The starting design is an antibody Fv against small ribosomal subunit protein bS20 from an Acidobacteriota bacterium. Its heavy chain (HC) and light chain (LC) are each numbered sequentially, and residues without either label belong to the target. All structures and binding effects described here are computed; none has been measured.

Target: MANIKSAAKKARRDVKARLRNRGSRSSLKTQLKSFDALILSGNRAEALKLLPAIFGLVDRAQKTGLIHKNAANRKKSRLSIKVKKLK

Starting design: VH: EVQLVQSGGGLVQPGRSLRLSCTASGFTFGNYWMSWVRQAPGKGLEWVGFIIFKFLDYTTEYAASVKGRFTISRDDSKSIAYLQMNSLKTEDTAVYYCTRWSILDHYWGQGTLVTVSS VL: DVVMTQSPLSLPVTPGEPASISCRSSQSVLSSNGRNYLDWYLQKPGQSPQLLIYLASNRASGVPDRFSGSGSGTDFTLKISRVEAEDVGVYYCMQNLDLSNYTFGPGTKVDIK

The Fv sits on a mostly helical surface. HC CDR-H1 and CDR-H2 cover Leu48, Leu51, Pro52 and Phe55, flanked by a hydrogen bond from HC Asn31 to Asp59 and a salt bridge from HC Asp57 to Lys84. CDR-L1 surrounds Glu46, and both chains meet Lys49. This design is the first reference for comparison.

## Trial 1

LC R35F replaces an arginine that forms a salt bridge with Glu46. The variant is predicted to bind better and becomes the reference. LC Phe35 only grazes Glu46, so the contacts do not explain the gain. The salt bridge may be dispensable because other CDR-L1 residues already hydrogen-bond to that carboxylate.

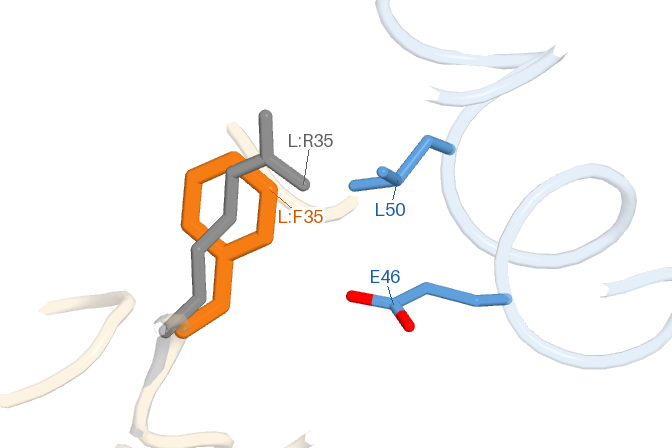
LC R35F near Glu46 and Leu50, with the old binder overlaid on the new pose (old side chain gray, new orange, target residues blue). Dashes in these pictures mark polar contacts in a single prediction; the description keeps to bonds found in a majority of the models.

## Trial 2

LC F35I exchanges the ring grazing Glu46 for a branched aliphatic group. The swap is predicted to be neutral and is not kept. LC Ile35 brushes Leu38 and Glu46, suggesting that this peripheral position does not require an aromatic ring.

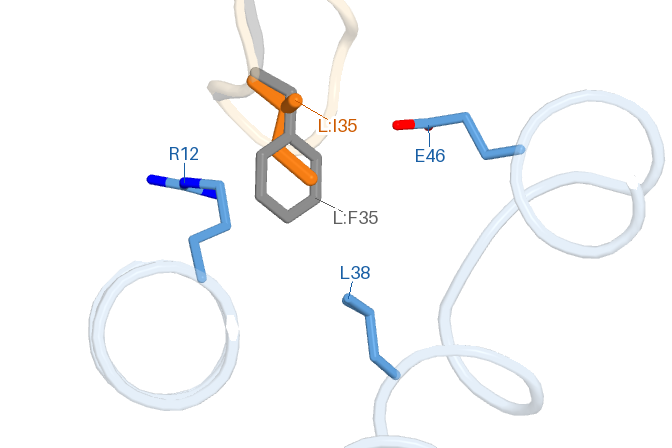
LC F35I with Arg12, Leu38 and Glu46, the old binder overlaid on the new pose.

## Trial 3

HC F27L + LC F35L replaces two phenylalanines, the first without lasting target contact, the second just reaching Glu46. Predicted affinity falls. Neither leucine engages the target, and LC Asn33 leaves Leu38, although the HC Phe55 backbone gains a hydrogen bond to Lys84. HC Phe27 may support its loop, but either swap could be responsible.

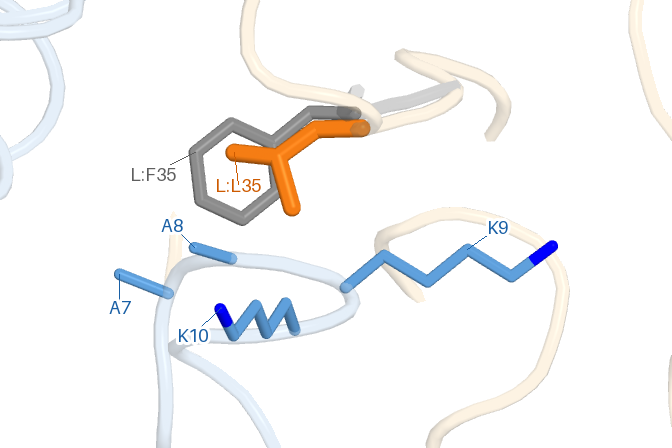
LC F35L with Ala7, Ala8, Lys9 and Lys10, the old binder overlaid on the new pose.

## Trial 4

In HC L56I + HC L104E + LC Y37W, HC Leu56 starts against Leu48 and Lys84, and HC Leu104 against Ala53. LC Tyr37 hydrogen-bonds to Glu46 and lies against Glu46 and Lys49. The combination comes out far ahead in the prediction and becomes the reference.

HC Ile56 adds Leu51 and Ser80, LC Trp37 preserves the tyrosine's contacts, and HC Glu104 makes no persistent contact. HC Asn31 gains a hydrogen bond to Lys76. Isoleucine's branching near the backbone may suit the hydrophobic patch, though no swap is tested alone.

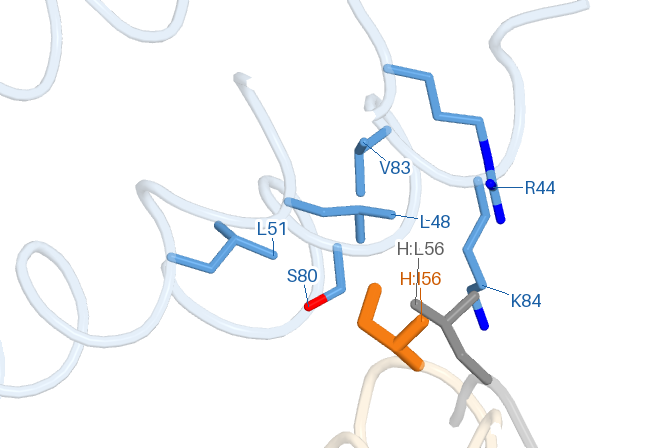
HC L56I among Leu48, Leu51, Ser80 and Lys84.

## Trial 5

HC I56L + LC N96R alters the isoleucine touching Leu48, Leu51, Ser80 and Lys84, and an asparagine whose backbone hydrogen-bonds to Lys49. The pair is predicted to be strongly deleterious. The backbone bond survives, but HC Leu56 loses Leu51 and Ser80, HC Trp33 loses Pro52, and HC Trp101 loses Lys49. Looser packing and a positive charge near Lys49 may both contribute.

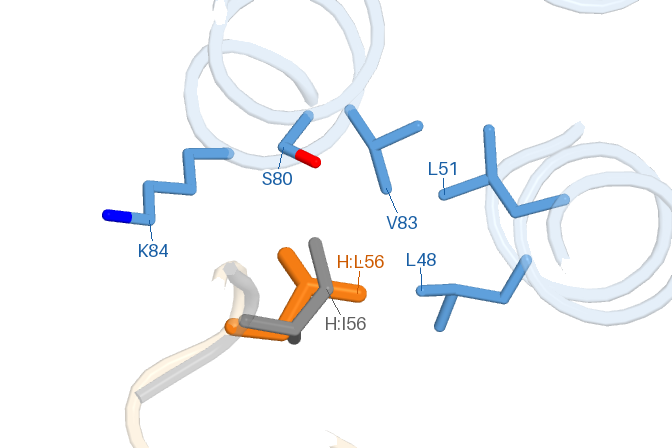
HC I56L with Leu48, Leu51, Ser80 and Lys84.

## Trial 6

LC L99F enlarges a side chain resting on Ala45 and Lys49. Predicted affinity is essentially unchanged, and the reference stays. LC Phe99 rests on Leu48 instead, apparently trading one nonpolar contact for a comparable one.

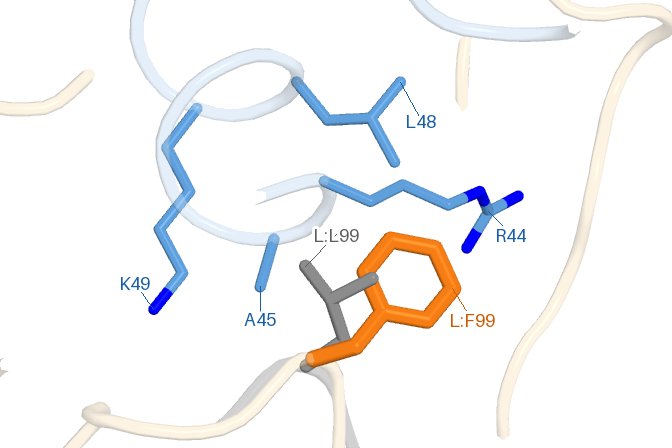
LC L99F beside Ala45, Leu48 and Lys49.

## Trial 7

HC S102G removes a side chain that skims Pro52. The variant comes out level in the prediction and is not adopted. The glycine has no lasting contact, so the serine probably contributes little.

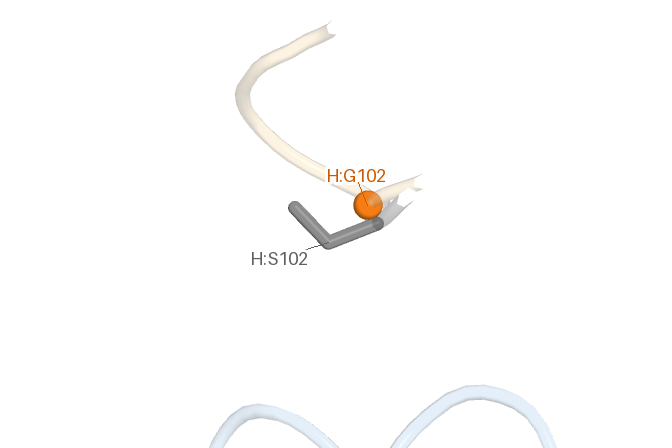
HC S102G, the old binder overlaid on the new pose, with no target residue near enough to draw.

## Trial 8

HC W33K + HC I56L + LC D98Q changes the tryptophan covering Leu48, Lys49 and Pro52, the isoleucine on Leu48, Leu51, Ser80 and Lys84, and an aspartate grazing Lys49. The variant is predicted to bind far worse. It has no reliable modelled pose, so its contacts are uncertain. Exchanging a broad ring for a positive charge beside Lys49 is one plausible cause.

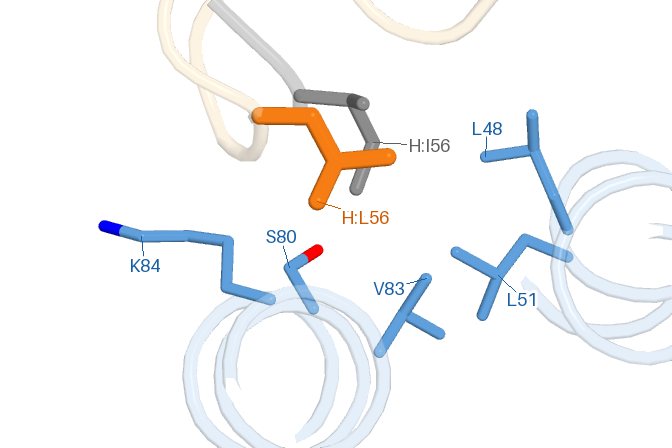
HC I56L with Leu48, Leu51, Val83 and Lys84.

## Trial 9

HC I56T + LC L97Y + LC Y102W replaces that same isoleucine, a leucine whose backbone hydrogen-bonds to Lys49, and a tyrosine at the edge of Lys49. Predicted affinity falls sharply. LC Tyr97 keeps the backbone bond, but HC Thr56 retains only Leu48, LC Trp102 loses contact, and HC Tyr32 leaves Pro52. Threonine shares isoleucine's branching but may be too small and polar here.

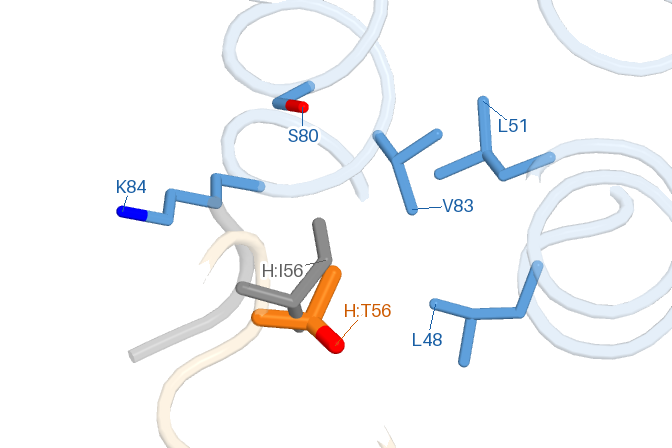
HC I56T with Leu48, Leu51, Ser80 and Lys84.

## Trial 10

HC N31F + HC F55P + HC I56L alters three interface residues. HC Asn31 touches the target's Phe55 and hydrogen-bonds to Asp59 and Lys76; HC Phe55 lies on target Phe55, Lys76 and Ser77; HC Ile56 spans Leu48, Leu51, Ser80 and Lys84. The design comes out far behind in the prediction.

HC Phe31 touches Asp59 and Lys76 without hydrogen bonds, HC Pro55 merely brushes Ser80 and Lys84, and HC Leu56 loses Leu51. Lost polar bonds and an exposed target Phe55 probably both matter.

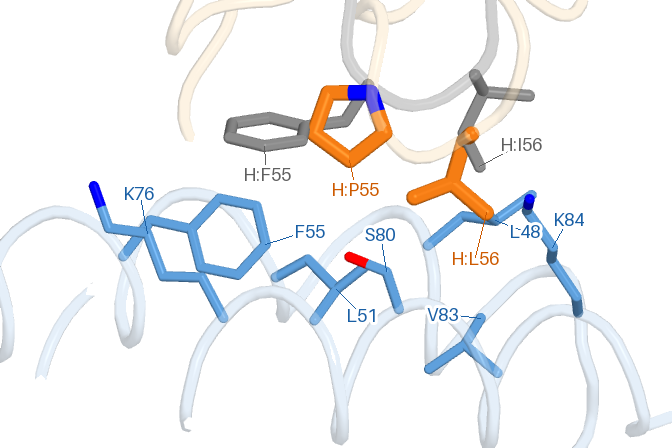
HC I56L and HC F55P with Leu48, Leu51, Phe55, Lys76 and Lys84.

## Trial 11

HC F55L + HC W101M replaces the ring on target Phe55, Lys76 and Ser77, and a tryptophan lying against Lys49. The pair is predicted to be beneficial and becomes the reference. HC Leu55 keeps Phe55 and Lys76, HC Met101 has no stable contact, and HC Trp33 loses Pro52. These thinner contacts do not explain the gain, but suggest that neither ring is essential.

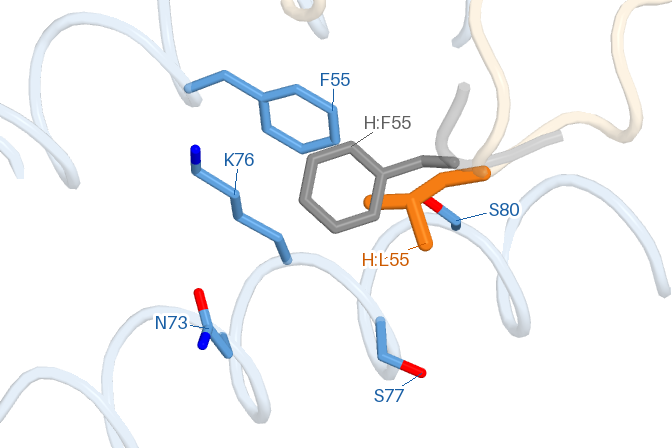
HC F55L near target Phe55, Lys76 and Ser77.

## Trial 12

HC F53P + LC L55Y changes the phenylalanine covering Leu51, Pro52 and Phe55, and a leucine with no regular target contact. Predicted affinity drops steeply. The pose shifts, HC Pro53 loses the patch, and LC Tyr55 only skims Leu50. HC Tyr32 gains a hydrogen bond to Asp59, while HC Asn31 loses its bond to Lys76. Proline probably removes a hydrophobic anchor and may distort the loop.

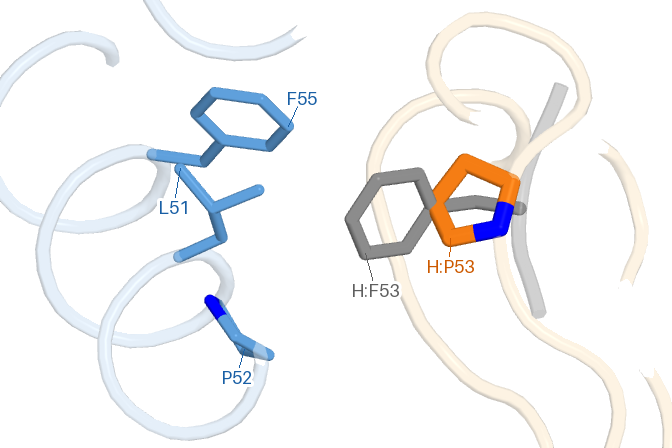
HC F53P facing Leu51, Pro52 and Phe55.

## Trial 13

HC N31S + HC E104F + LC W37Y replaces the asparagine bonded to Asp59 and Lys76, a glutamate grazing Arg22, and the tryptophan on Glu46 and Lys49. The variant is predicted to bind worse. HC Ser31 and LC Tyr37 preserve the earlier contacts, and HC Phe104 adds packing on target Leu19, Phe35 and Ala53. The contacts leave the loss unexplained, though an acidic residue may suit this basic target better.

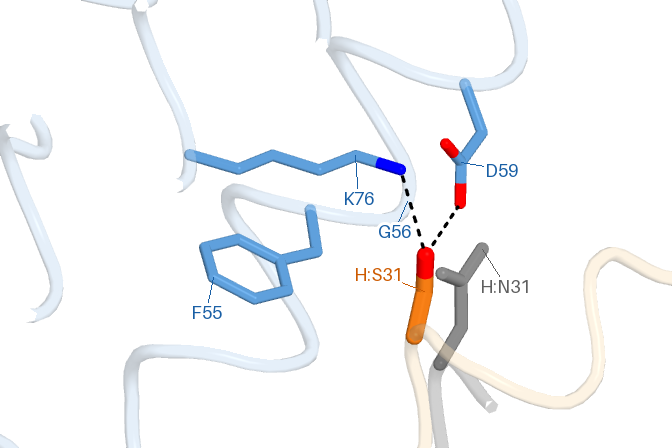
HC N31S with Phe55, Asp59 and Lys76.

## Trial 14

HC D57Y + LC S32Q + LC Y54F changes the aspartate salt-bridged to Lys84, a serine brushing Asn43, and a framework tyrosine without sustained contact. The set is predicted to be highly deleterious. HC Tyr57 hydrogen-bonds to and lies against Lys84, LC Gln32 still brushes Asn43, and LC Phe54 reaches Leu19. New contacts, including an LC Asn58 hydrogen bond to Arg20, may not compensate for the lost charge pair.

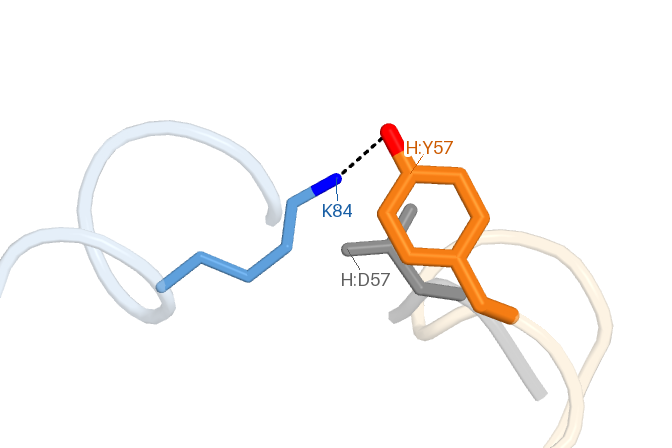
HC D57Y beside Lys84.

## Trial 15

HC I56F + LC F35I replaces the isoleucine on Leu48, Leu51, Ser80 and Lys84, and a phenylalanine that now rests on Val15. The pair falls far behind in the prediction. HC Phe56 keeps those partners and adds Val83, while LC Ile35 only grazes Glu46. Since LC F35I was neutral earlier, crowding by HC Phe56 is the likelier cause, although the reference has since changed.

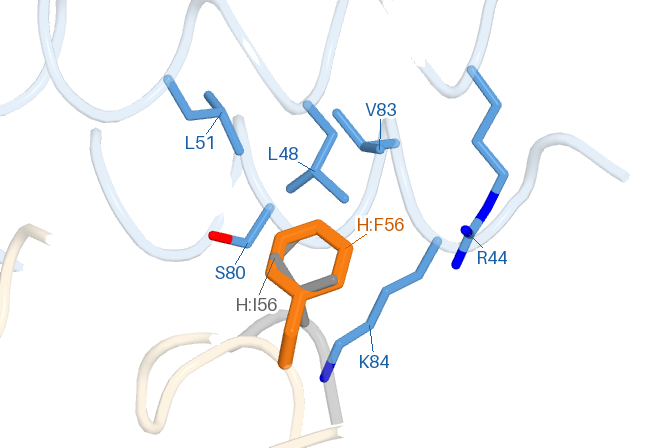
HC I56F among Leu48, Leu51, Ser80, Val83 and Lys84.

## Trial 16

HC L55I + LC W37E changes the leucine on Phe55 and Lys76, and the tryptophan that hydrogen-bonds to Glu46 and lies against Lys49. The variant is predicted to bind much worse. No dependable pose emerges, so any explanation is tentative, but a glutamate would lose the ring's packing and could repel Glu46.

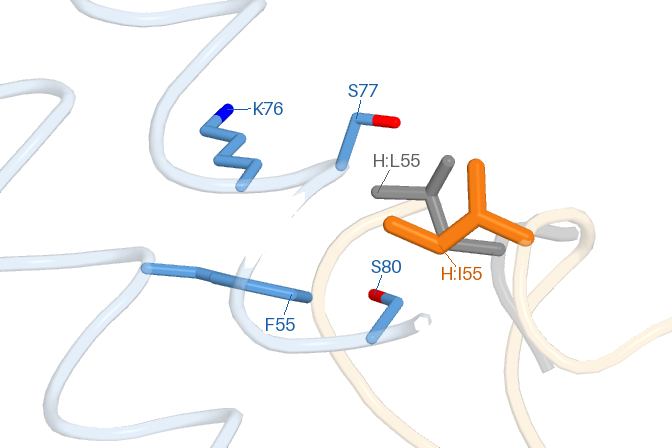
HC L55I with Phe55, Lys76, Ser77 and Ser80.

## Final design and target preferences

The best design is that of trial 11, carrying HC F55L + L56I + W101M + L104E and LC R35F + Y37W. It is predicted to bind far better than the start, with a confidently modelled interface.

Final design: VH: EVQLVQSGGGLVQPGRSLRLSCTASGFTFGNYWMSWVRQAPGKGLEWVGFIIFKLIDYTTEYAASVKGRFTISRDDSKSIAYLQMNSLKTEDTAVYYCTRMSIEDHYWGQGTLVTVSS VL: DVVMTQSPLSLPVTPGEPASISCRSSQSVLSSNGFNWLDWYLQKPGQSPQLLIYLASNRASGVPDRFSGSGSGTDFTLKISRVEAEDVGVYYCMQNLDLSNYTFGPGTKVDIK

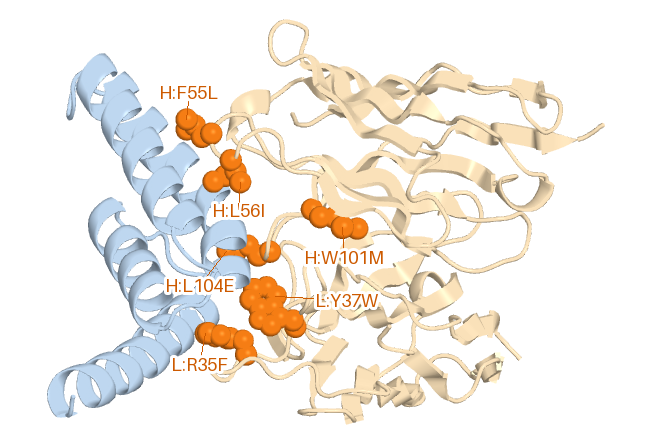
The final complex, with the target pale blue, the binder pale orange and side chains that differ from the start as orange spheres.

The predictions favor close hydrophobic coverage of Leu48, Leu51, Pro52 and Phe55, supplied by HC Trp33, Phe53, Leu55 and Ile56. At HC position 56, every variant replacing isoleucine with leucine, threonine or phenylalanine falls far behind, though always alongside other swaps.

Around this patch, they favor a hydrogen-bonding side chain at HC position 31 for Asp59 and Lys76, and an acidic one at HC position 57 for Lys84. On the LC side, Ser31, Asn33 and the aromatic Trp37 hydrogen-bond to Glu46, and the Asn96 backbone meets Lys49. LC position 35 does better with phenylalanine than arginine, while LC position 99 accepts leucine or phenylalanine.

The likely features to avoid, all inferred from combined swaps, are proline at HC position 53 or 55, positive charge beside Lys49, negative charge beside Glu46, and extra bulk at HC position 56. Additional contacts alone do not ensure higher predicted affinity.